Designing a minibinder against a WYL domain-containing protein

The binder covers a patch of strands and loops on its target, a WYL domain-containing protein. This surface mixes hydrophobic side chains, exposed backbone groups and a few positive charges. The structures and binding outcomes described here are all computed, and however reasonable they look, none has been measured.

Target sequence: MSASETICRAIGTQRLLSFVYKGSIRTVEPYILGYEEGGGLTLSAVQVLGGSGKGFRSFSVEGISALAMSDRHFQRDHPDYNSRDRFFAQVICQI

Starting sequence of the 89-residue binder: SEEEIKGAVLNAVVVLQLEIEEDNPDVEPLATAKRAINKKGEVILKVTLTLFRGGRSEVINQDIPVDTPEPGLRALRLGAERALRKLYQ

Predicted structure:
Amino acid sequence: MSASETICRAIGTQRLLSFVYKGSIRTVEPYILGYEEGGGLTLSAVQVLGGSGKGFRSFSVEGISALAMSDRHFQRDHPDYNSRDRFFAQVICQI
Amino acid sequence: SEEEIKGAVLNAVVVLQLEIEEDNPDVEPLATAKRAINKKGEVILKVTLTLFRGGRSEVINQDIPVDTPEPGLRALRLGAERALRKLYQ
């Protein structure tokens, strides 16, 4: 299963994703996968582990490794979600 | 595949971190992982788990062979338990 397929499945089933990004193990609530203006494939997600604080972050899919979908689920209830799709030139999948 | 096996090992580290946060809400875990090859030629993940509480931290380093990860994952969990006891002293 490709990274895009795994991410979209996690978005569609509202499951946490984990991966390594810039050396740190990240756990996120995935919301949007798409291409940014300028062409990069990007995951927009709420980081819950692996850094300073919670909030929406952008992850270049090219920099993701060891991607895994968790058995844990999350609830789609972050009010900031509606403002995130404006950063994408093309949305592949979203919550 | 190697990525799937690494992903499964890293998912176990993530589950440990989530359990720590659930059981200890004032502790923040941070984990890093680096692939390496040990002296026996085995592929390992070098995991560093840091637990933060109130400006204090404890670090657990654990090498986890990807093909036989269970003892390393158990050692990581035991190390985290010891670190938690120190953080609450």

The binder's first helix lies across target Ala66, Ile25 and Leu49 and reaches Arg72, while its first strand pairs with the backbone of target Gly23 and Ile25. Each mutant carries one substitution in the binder and is compared with the reference, the best design so far.

1. What does G7F do in the first helix? The mutant is predicted to bind worse. Binder Gly7 only grazes target Ala66 and Ala68, and with phenylalanine the complex cannot be modelled reliably. The helix probably passes too close to the target here to admit a ring.

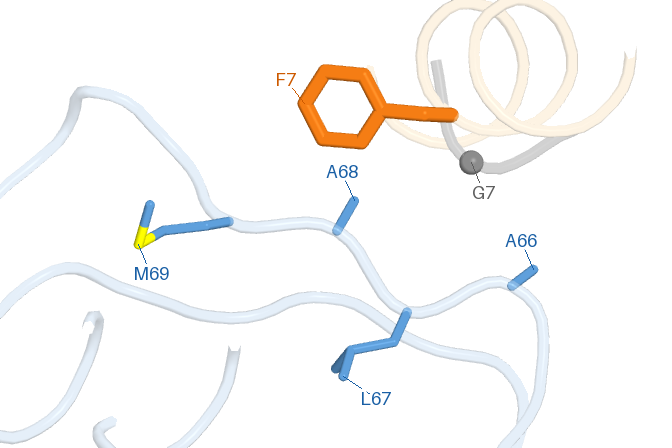
G7F is shown near target Ala66, Leu67, Ala68 and Met69, with the old side chain gray, the new one orange and target residues blue. The close-ups each come from a single predicted structure, whose polar contacts are dashed; the text counts only contacts that most of the models share.

2. How does A33R fare in the first strand? Predicted binding is far worse. Binder Ala33 makes a backbone hydrogen bond with target Gly23 and rests against Ile25, whereas the mutant has no dependable placement. A long, charged side chain may crowd the pairing of the two backbones.

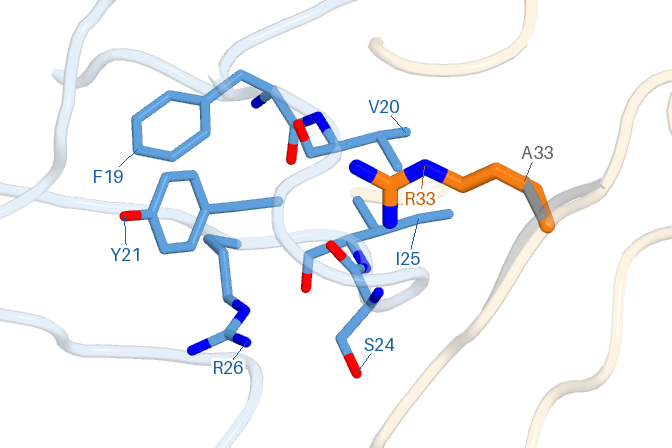
A33R is laid onto the earlier design's pose, near target Val20, Ser24 and Ile25.

3. What follows when V15D puts an acid on the helix? This mutant is predicted to bind far better and becomes the reference. Binder Val15 has no steady partner, but Asp15 forms a salt bridge with target Arg72. Binder Asn11 also gains a hydrogen bond to the backbone of target Met69, while Val14 loses contact with target Ser18. Pairing opposite charges plausibly contributes to the gain.

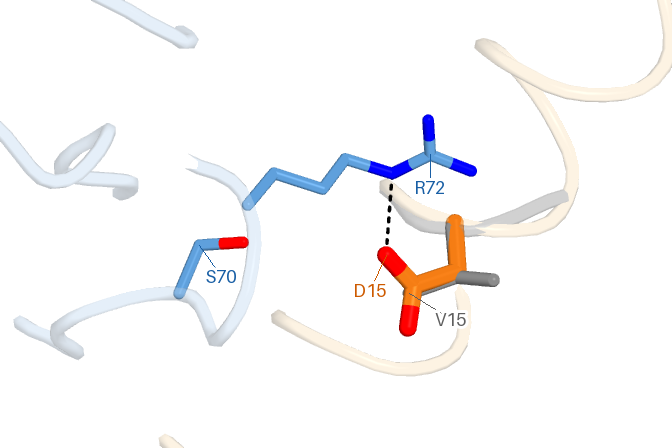
V15D is shown with target Ser70 and Arg72.

4. What comes of shortening a helix side chain with L10V? The mutant is predicted to bind better, and the substitution is kept. Binder Leu10 touches target Ser18, Phe19, Val20, Ile25 and Ala66, and valine retains Phe19, Ile25 and Ala66. Binder Asn11 gains a hydrogen bond to target Ser18, although the Asp15 salt bridge disappears. The smaller side chain may let the helix settle more comfortably.

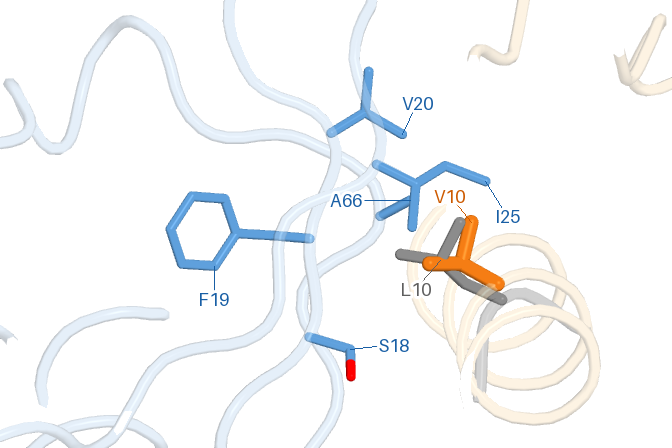
L10V is shown among target Ser18, Phe19, Val20, Ile25 and Ala66.

5. And what about V10M at the same position? It is predicted to bind far worse. Methionine keeps target Ile25 but trades Phe19 and Ala66 for Ala68. The hydrogen bonds from binder Glu3 to target Ala66 and from Asn11 to target Ser18 vanish, as does binder Val13's contact with Ile25. The longer chain seems to displace the helix, at a cost that outweighs a restored Asp15 bridge and a new contact between binder Thr32 and target Ser24.

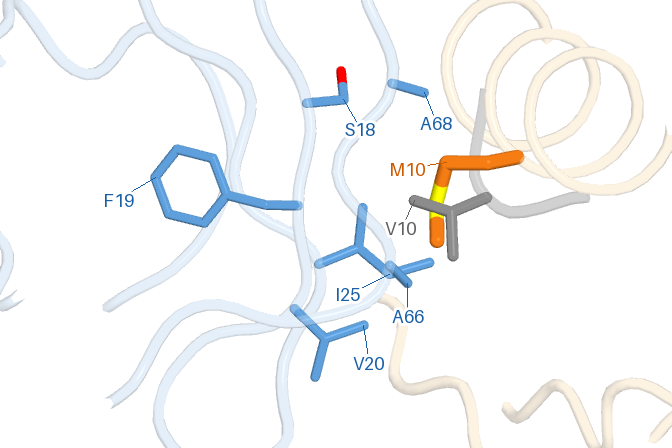
V10M is shown with target Phe19, Ile25, Ala66 and Ala68.

6. How does the start of the helix respond to E3W? The modelled binding is far worse. Binder Glu3 hydrogen-bonds to the backbone of target Ala66, while tryptophan leans on target Leu67 instead. The Asp15 bridge returns, but binder Val10 loses target Ile25 and Ala66, suggesting that glutamate helps hold this end of the helix in place.

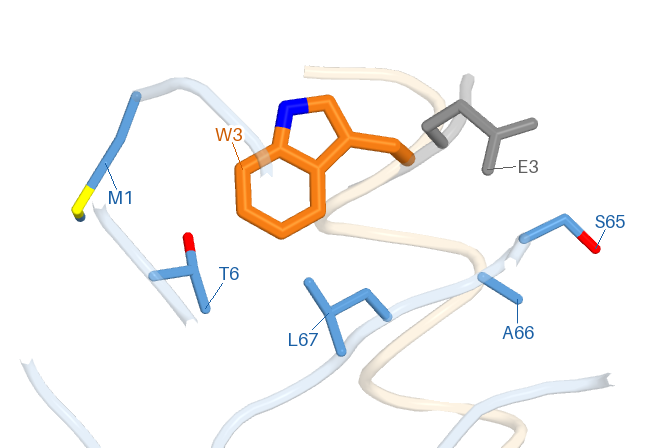
E3W is shown near target Met1, Ser65, Ala66 and Leu67.

7. What happens when N11F makes a polar helix position aromatic? The mutant is predicted to bind worse. Binder Asn11 hydrogen-bonds to target Ser18 and the Met69 backbone, and touches Ala68. Phenylalanine contacts only target Ser70. Although binder Val10 picks up target Val20, the new packing apparently cannot replace the hydrogen bonds.

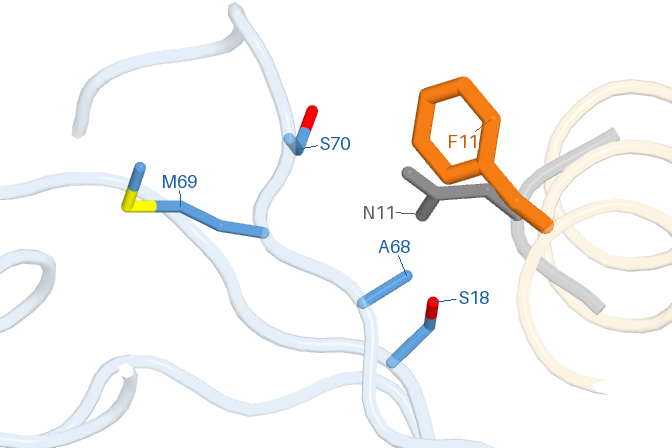
N11F is shown with target Ser18, Ala68, Met69 and Ser70.

8. Where does G7V, a modest addition to the helix, lead? Binding is predicted to be worse. Binder Gly7 skims target Ala66, Leu67 and Ala68. Valine presses on Ala66, but binder Val10 loses target Phe19, so even this side chain may act as a wedge between helix and target.

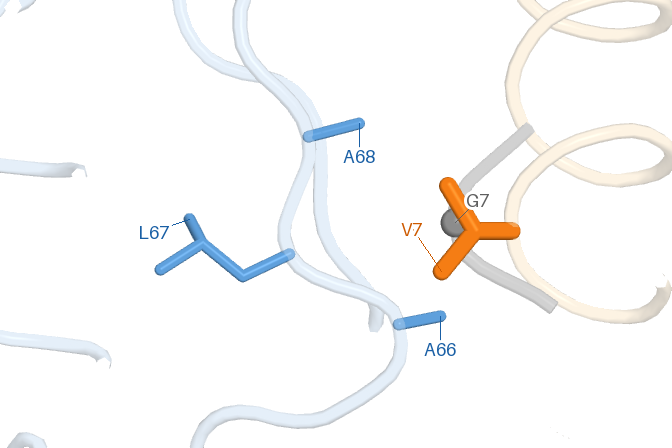
G7V is shown beside target Ala66, Leu67 and Ala68.

9. What is the effect of A31Y in the strand? This mutant is predicted to bind far worse. Binder Ala31 both nestles against target Ile25 and shares a backbone hydrogen bond with it. With tyrosine no trustworthy arrangement emerges, and a likely explanation is that the ring lacks room where the strands meet.

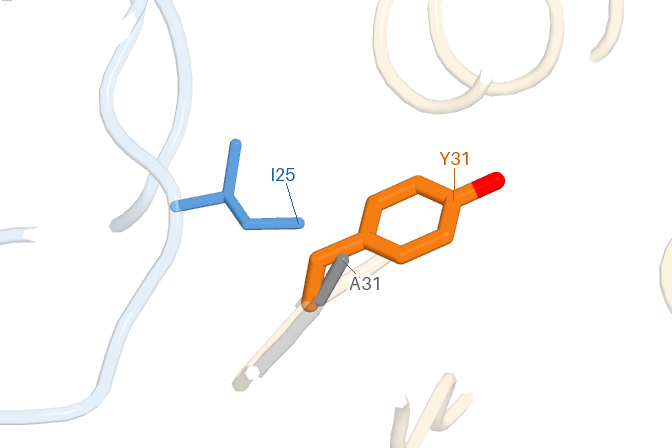
A31Y is shown with target Ile25.

10. Does E22N, late in the helix, change anything? Predicted binding is about the same, and the reference stays. Binder Glu22 forms a salt bridge with target Arg72, whereas asparagine has no lasting contact. Binder Asp15 regains its bridge to that arginine, so one acid may be covering for the other.

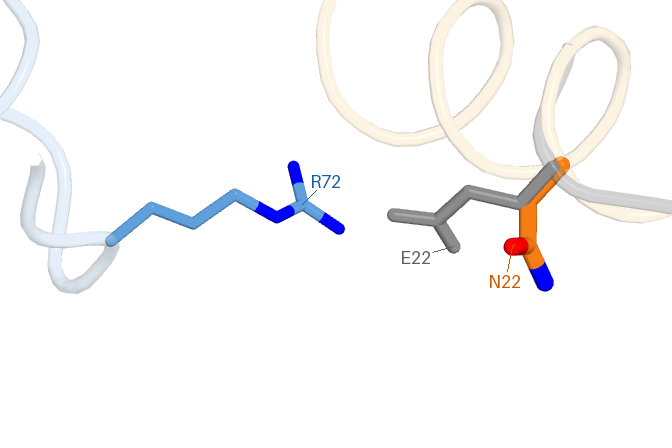
E22N is shown with target Arg72.

11. How does E3L compare with the reference? It is predicted to bind far worse. Leucine cannot make glutamate's side-chain hydrogen bond to target Ala66 and finds no stable partner. Binder Val10 loses target Ile25, though the Asp15 bridge returns. Two different hydrophobic replacements now point to the value of the Glu3 hydrogen bond.

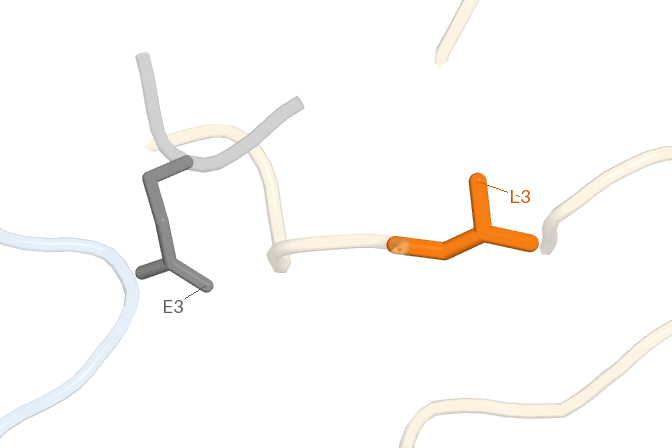
E3L is shown with the old binder laid onto the new pose and no target residue near enough to draw.

12. What does V10Y bring to the helix? The prediction is far worse binding. Binder Val10 fits against target Phe19, Ile25 and Ala66, but the tyrosine mutant cannot be placed with confidence. Taken with leucine and methionine, this suggests a hydrophobic site with limited room.

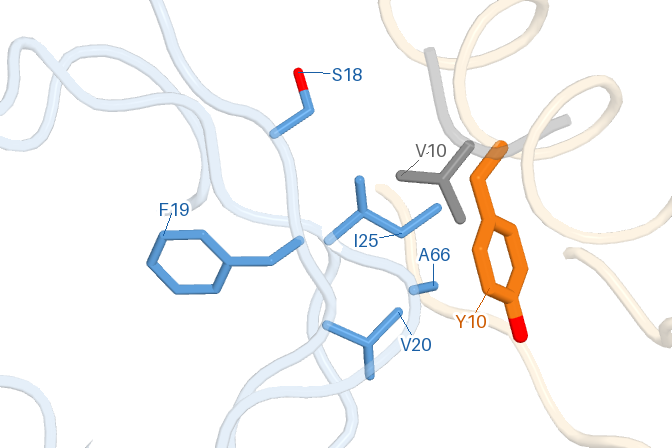
V10Y is shown among target Ser18, Phe19, Val20, Ile25 and Ala66.

13. What if V14A trims the middle of the helix? The mutant is predicted to bind better and takes over as the reference. Binder Val14 sits against target Ser18 and Thr27 in the outgoing reference, while alanine only brushes these, Ile25 and Leu49. Binder Val10 gains target Val20, and the bridge from Asp15 to target Arg72 re-forms. Less bulk here may allow neighbouring residues to fit more closely.

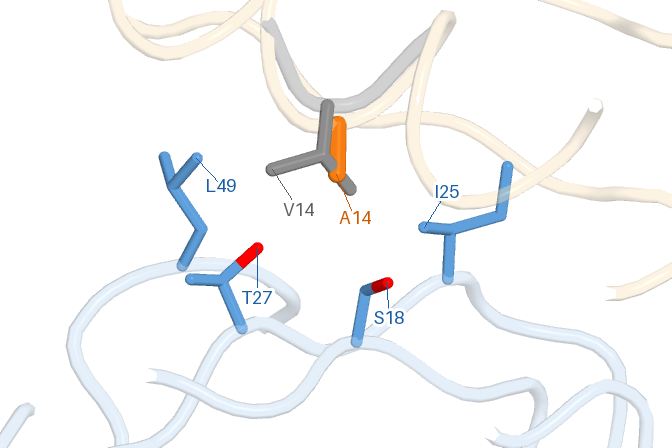
V14A is shown with target Ser18, Ile25, Thr27 and Leu49.

14. How does L18A fare one helical turn further on? It is predicted to bind about as well as the reference and is not kept. Binder Leu18 lies against target Leu49 and Arg72, which alanine scarcely reaches. Binder Gln17 and Pro29 also lose Leu49, and Glu22 loses its salt bridge. The contacts do not explain why these losses cost so little.

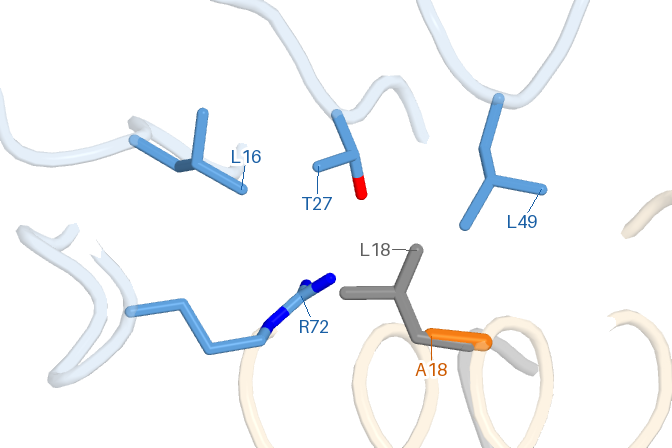
L18A is shown with target Leu16, Thr27, Leu49 and Arg72.

15. What results from placing a large ring on the helix with Q17W? The mutant is predicted to bind worse. Binder Gln17 contacts target Leu49, and tryptophan extends this to Ile25 and Gly50. However, binder Pro29 and Leu30 lose their contacts with Leu49 and Gly50, respectively. The ring appears to gain its place at the expense of the binder's own strand.

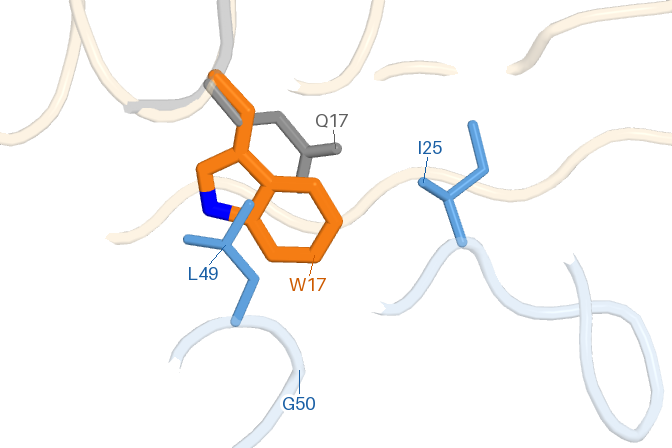
Q17W is shown with target Ile25, Leu49 and Gly50.

16. Does the aromatic substitution L18Y make a difference? Predicted binding is essentially unchanged, so leucine stays. Tyrosine keeps target Leu49 and Arg72 and adds Leu16, while binder Glu3 gains target Ser65. Against that, binder Gln17 loses Leu49 and Glu22 loses its bridge. The gains and losses may cancel.

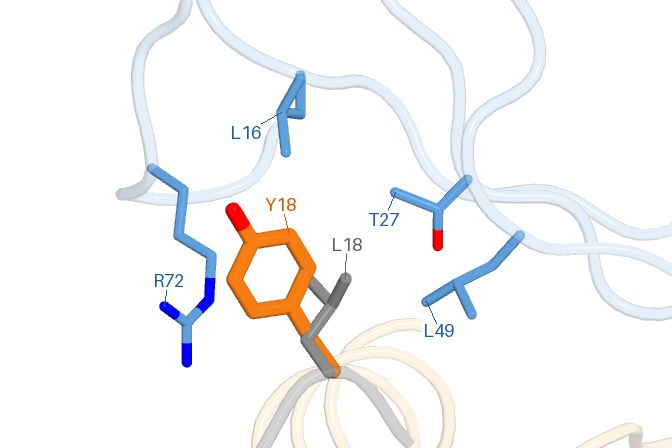
L18Y is shown with target Leu16, Thr27, Leu49 and Arg72.

17. What does the flexible, nonpolar side chain of Q17M do? The mutant is predicted to bind much like the reference, which is retained. Binder Gln17 rests on target Leu49, while methionine makes only glancing contact with Ile25 and Leu49. Glutamine's amide therefore seems dispensable.

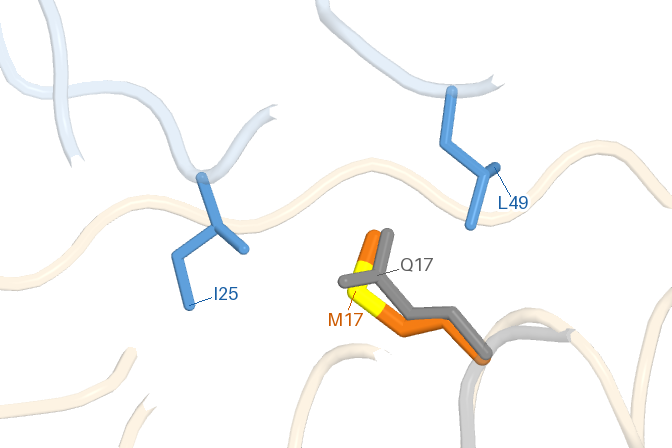
Q17M is shown with target Ile25 and Leu49.

18. How does G7F behave in the current reference? Here it is predicted to bind far worse. Where glycine lightly touches target Ala66, Leu67 and Ala68, phenylalanine bears on Ala66, and binder Glu3 loses its hydrogen bond to that residue. New contacts from binder Asn11 to target Ala68 and from Leu18 to target Thr27 do not make up the difference. The ring probably pries the start of the helix away.

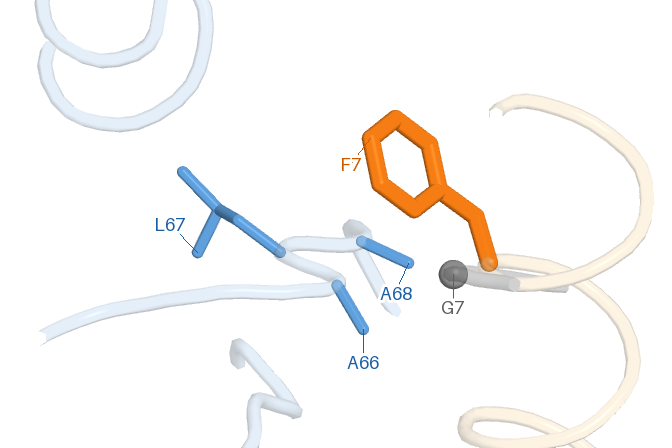
G7F is shown beside target Ala66, Leu67 and Ala68.

19. What happens when E21K reverses a charge on the helix? Predicted binding stays about level, and the reference stands. Binder Glu21 forms a salt bridge with target Lys54, whereas lysine has no persistent contact. That bridge seems to add little, as is common for charge pairs exposed to water.

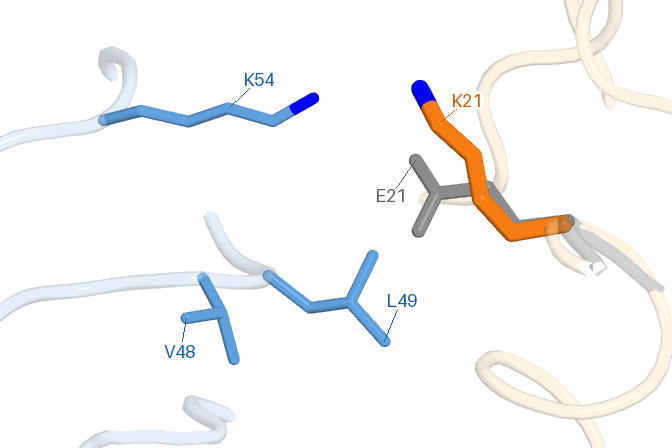
E21K is shown with target Val48, Leu49 and Lys54.

The best design overall is mutant 13, which combines V15D, L10V and V14A. It is predicted to bind far better than the start, and its interface is modelled with confidence.

Final sequence: SEEEIKGAVVNAVADLQLEIEEDNPDVEPLATAKRAINKKGEVILKVTLTLFRGGRSEVINQDIPVDTPEPGLRALRLGAERALRKLYQ

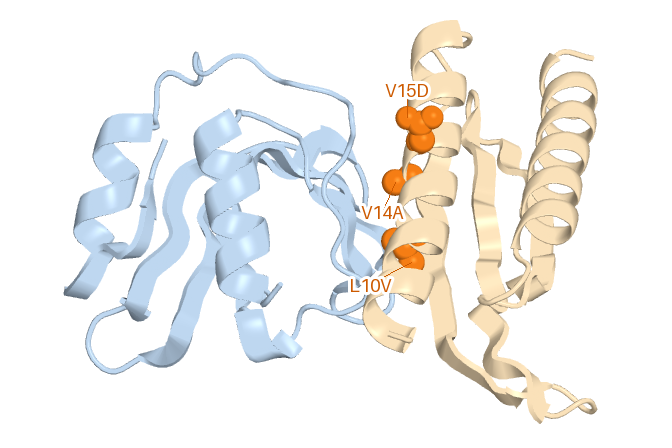
The whole final complex is shown with the target pale blue, the binder pale orange and the side chains from L10V, V14A and V15D as orange spheres.

Against this target, the predictions favor a helix and a strand that lie close to the surface, with small side chains at the tight spots. On the helix, that means glycine at binder position 7, a compact valine at 10 against target Phe19, Val20, Ile25 and Ala66, and alanine at 14. On the strand, Ala31 and Ala33 pair with the backbone of target Ile25 and Gly23, although only one bulky alternative is tested at each.

The predictions also favor specific polar groups on the binder: Glu3 for the backbone of target Ala66, Asn11 for target Ser18, and Asp15 near target Arg72. The Asp15 bridge is no guarantee by itself, since it also appears in poorer mutants. Binder positions 18, 21 and 22 tolerate the substitutions tried, and position 17 accepts methionine. The changes to avoid are added bulk at 7, 10, 31 and 33, tryptophan at 17, and hydrophobic replacements at 3 and 11.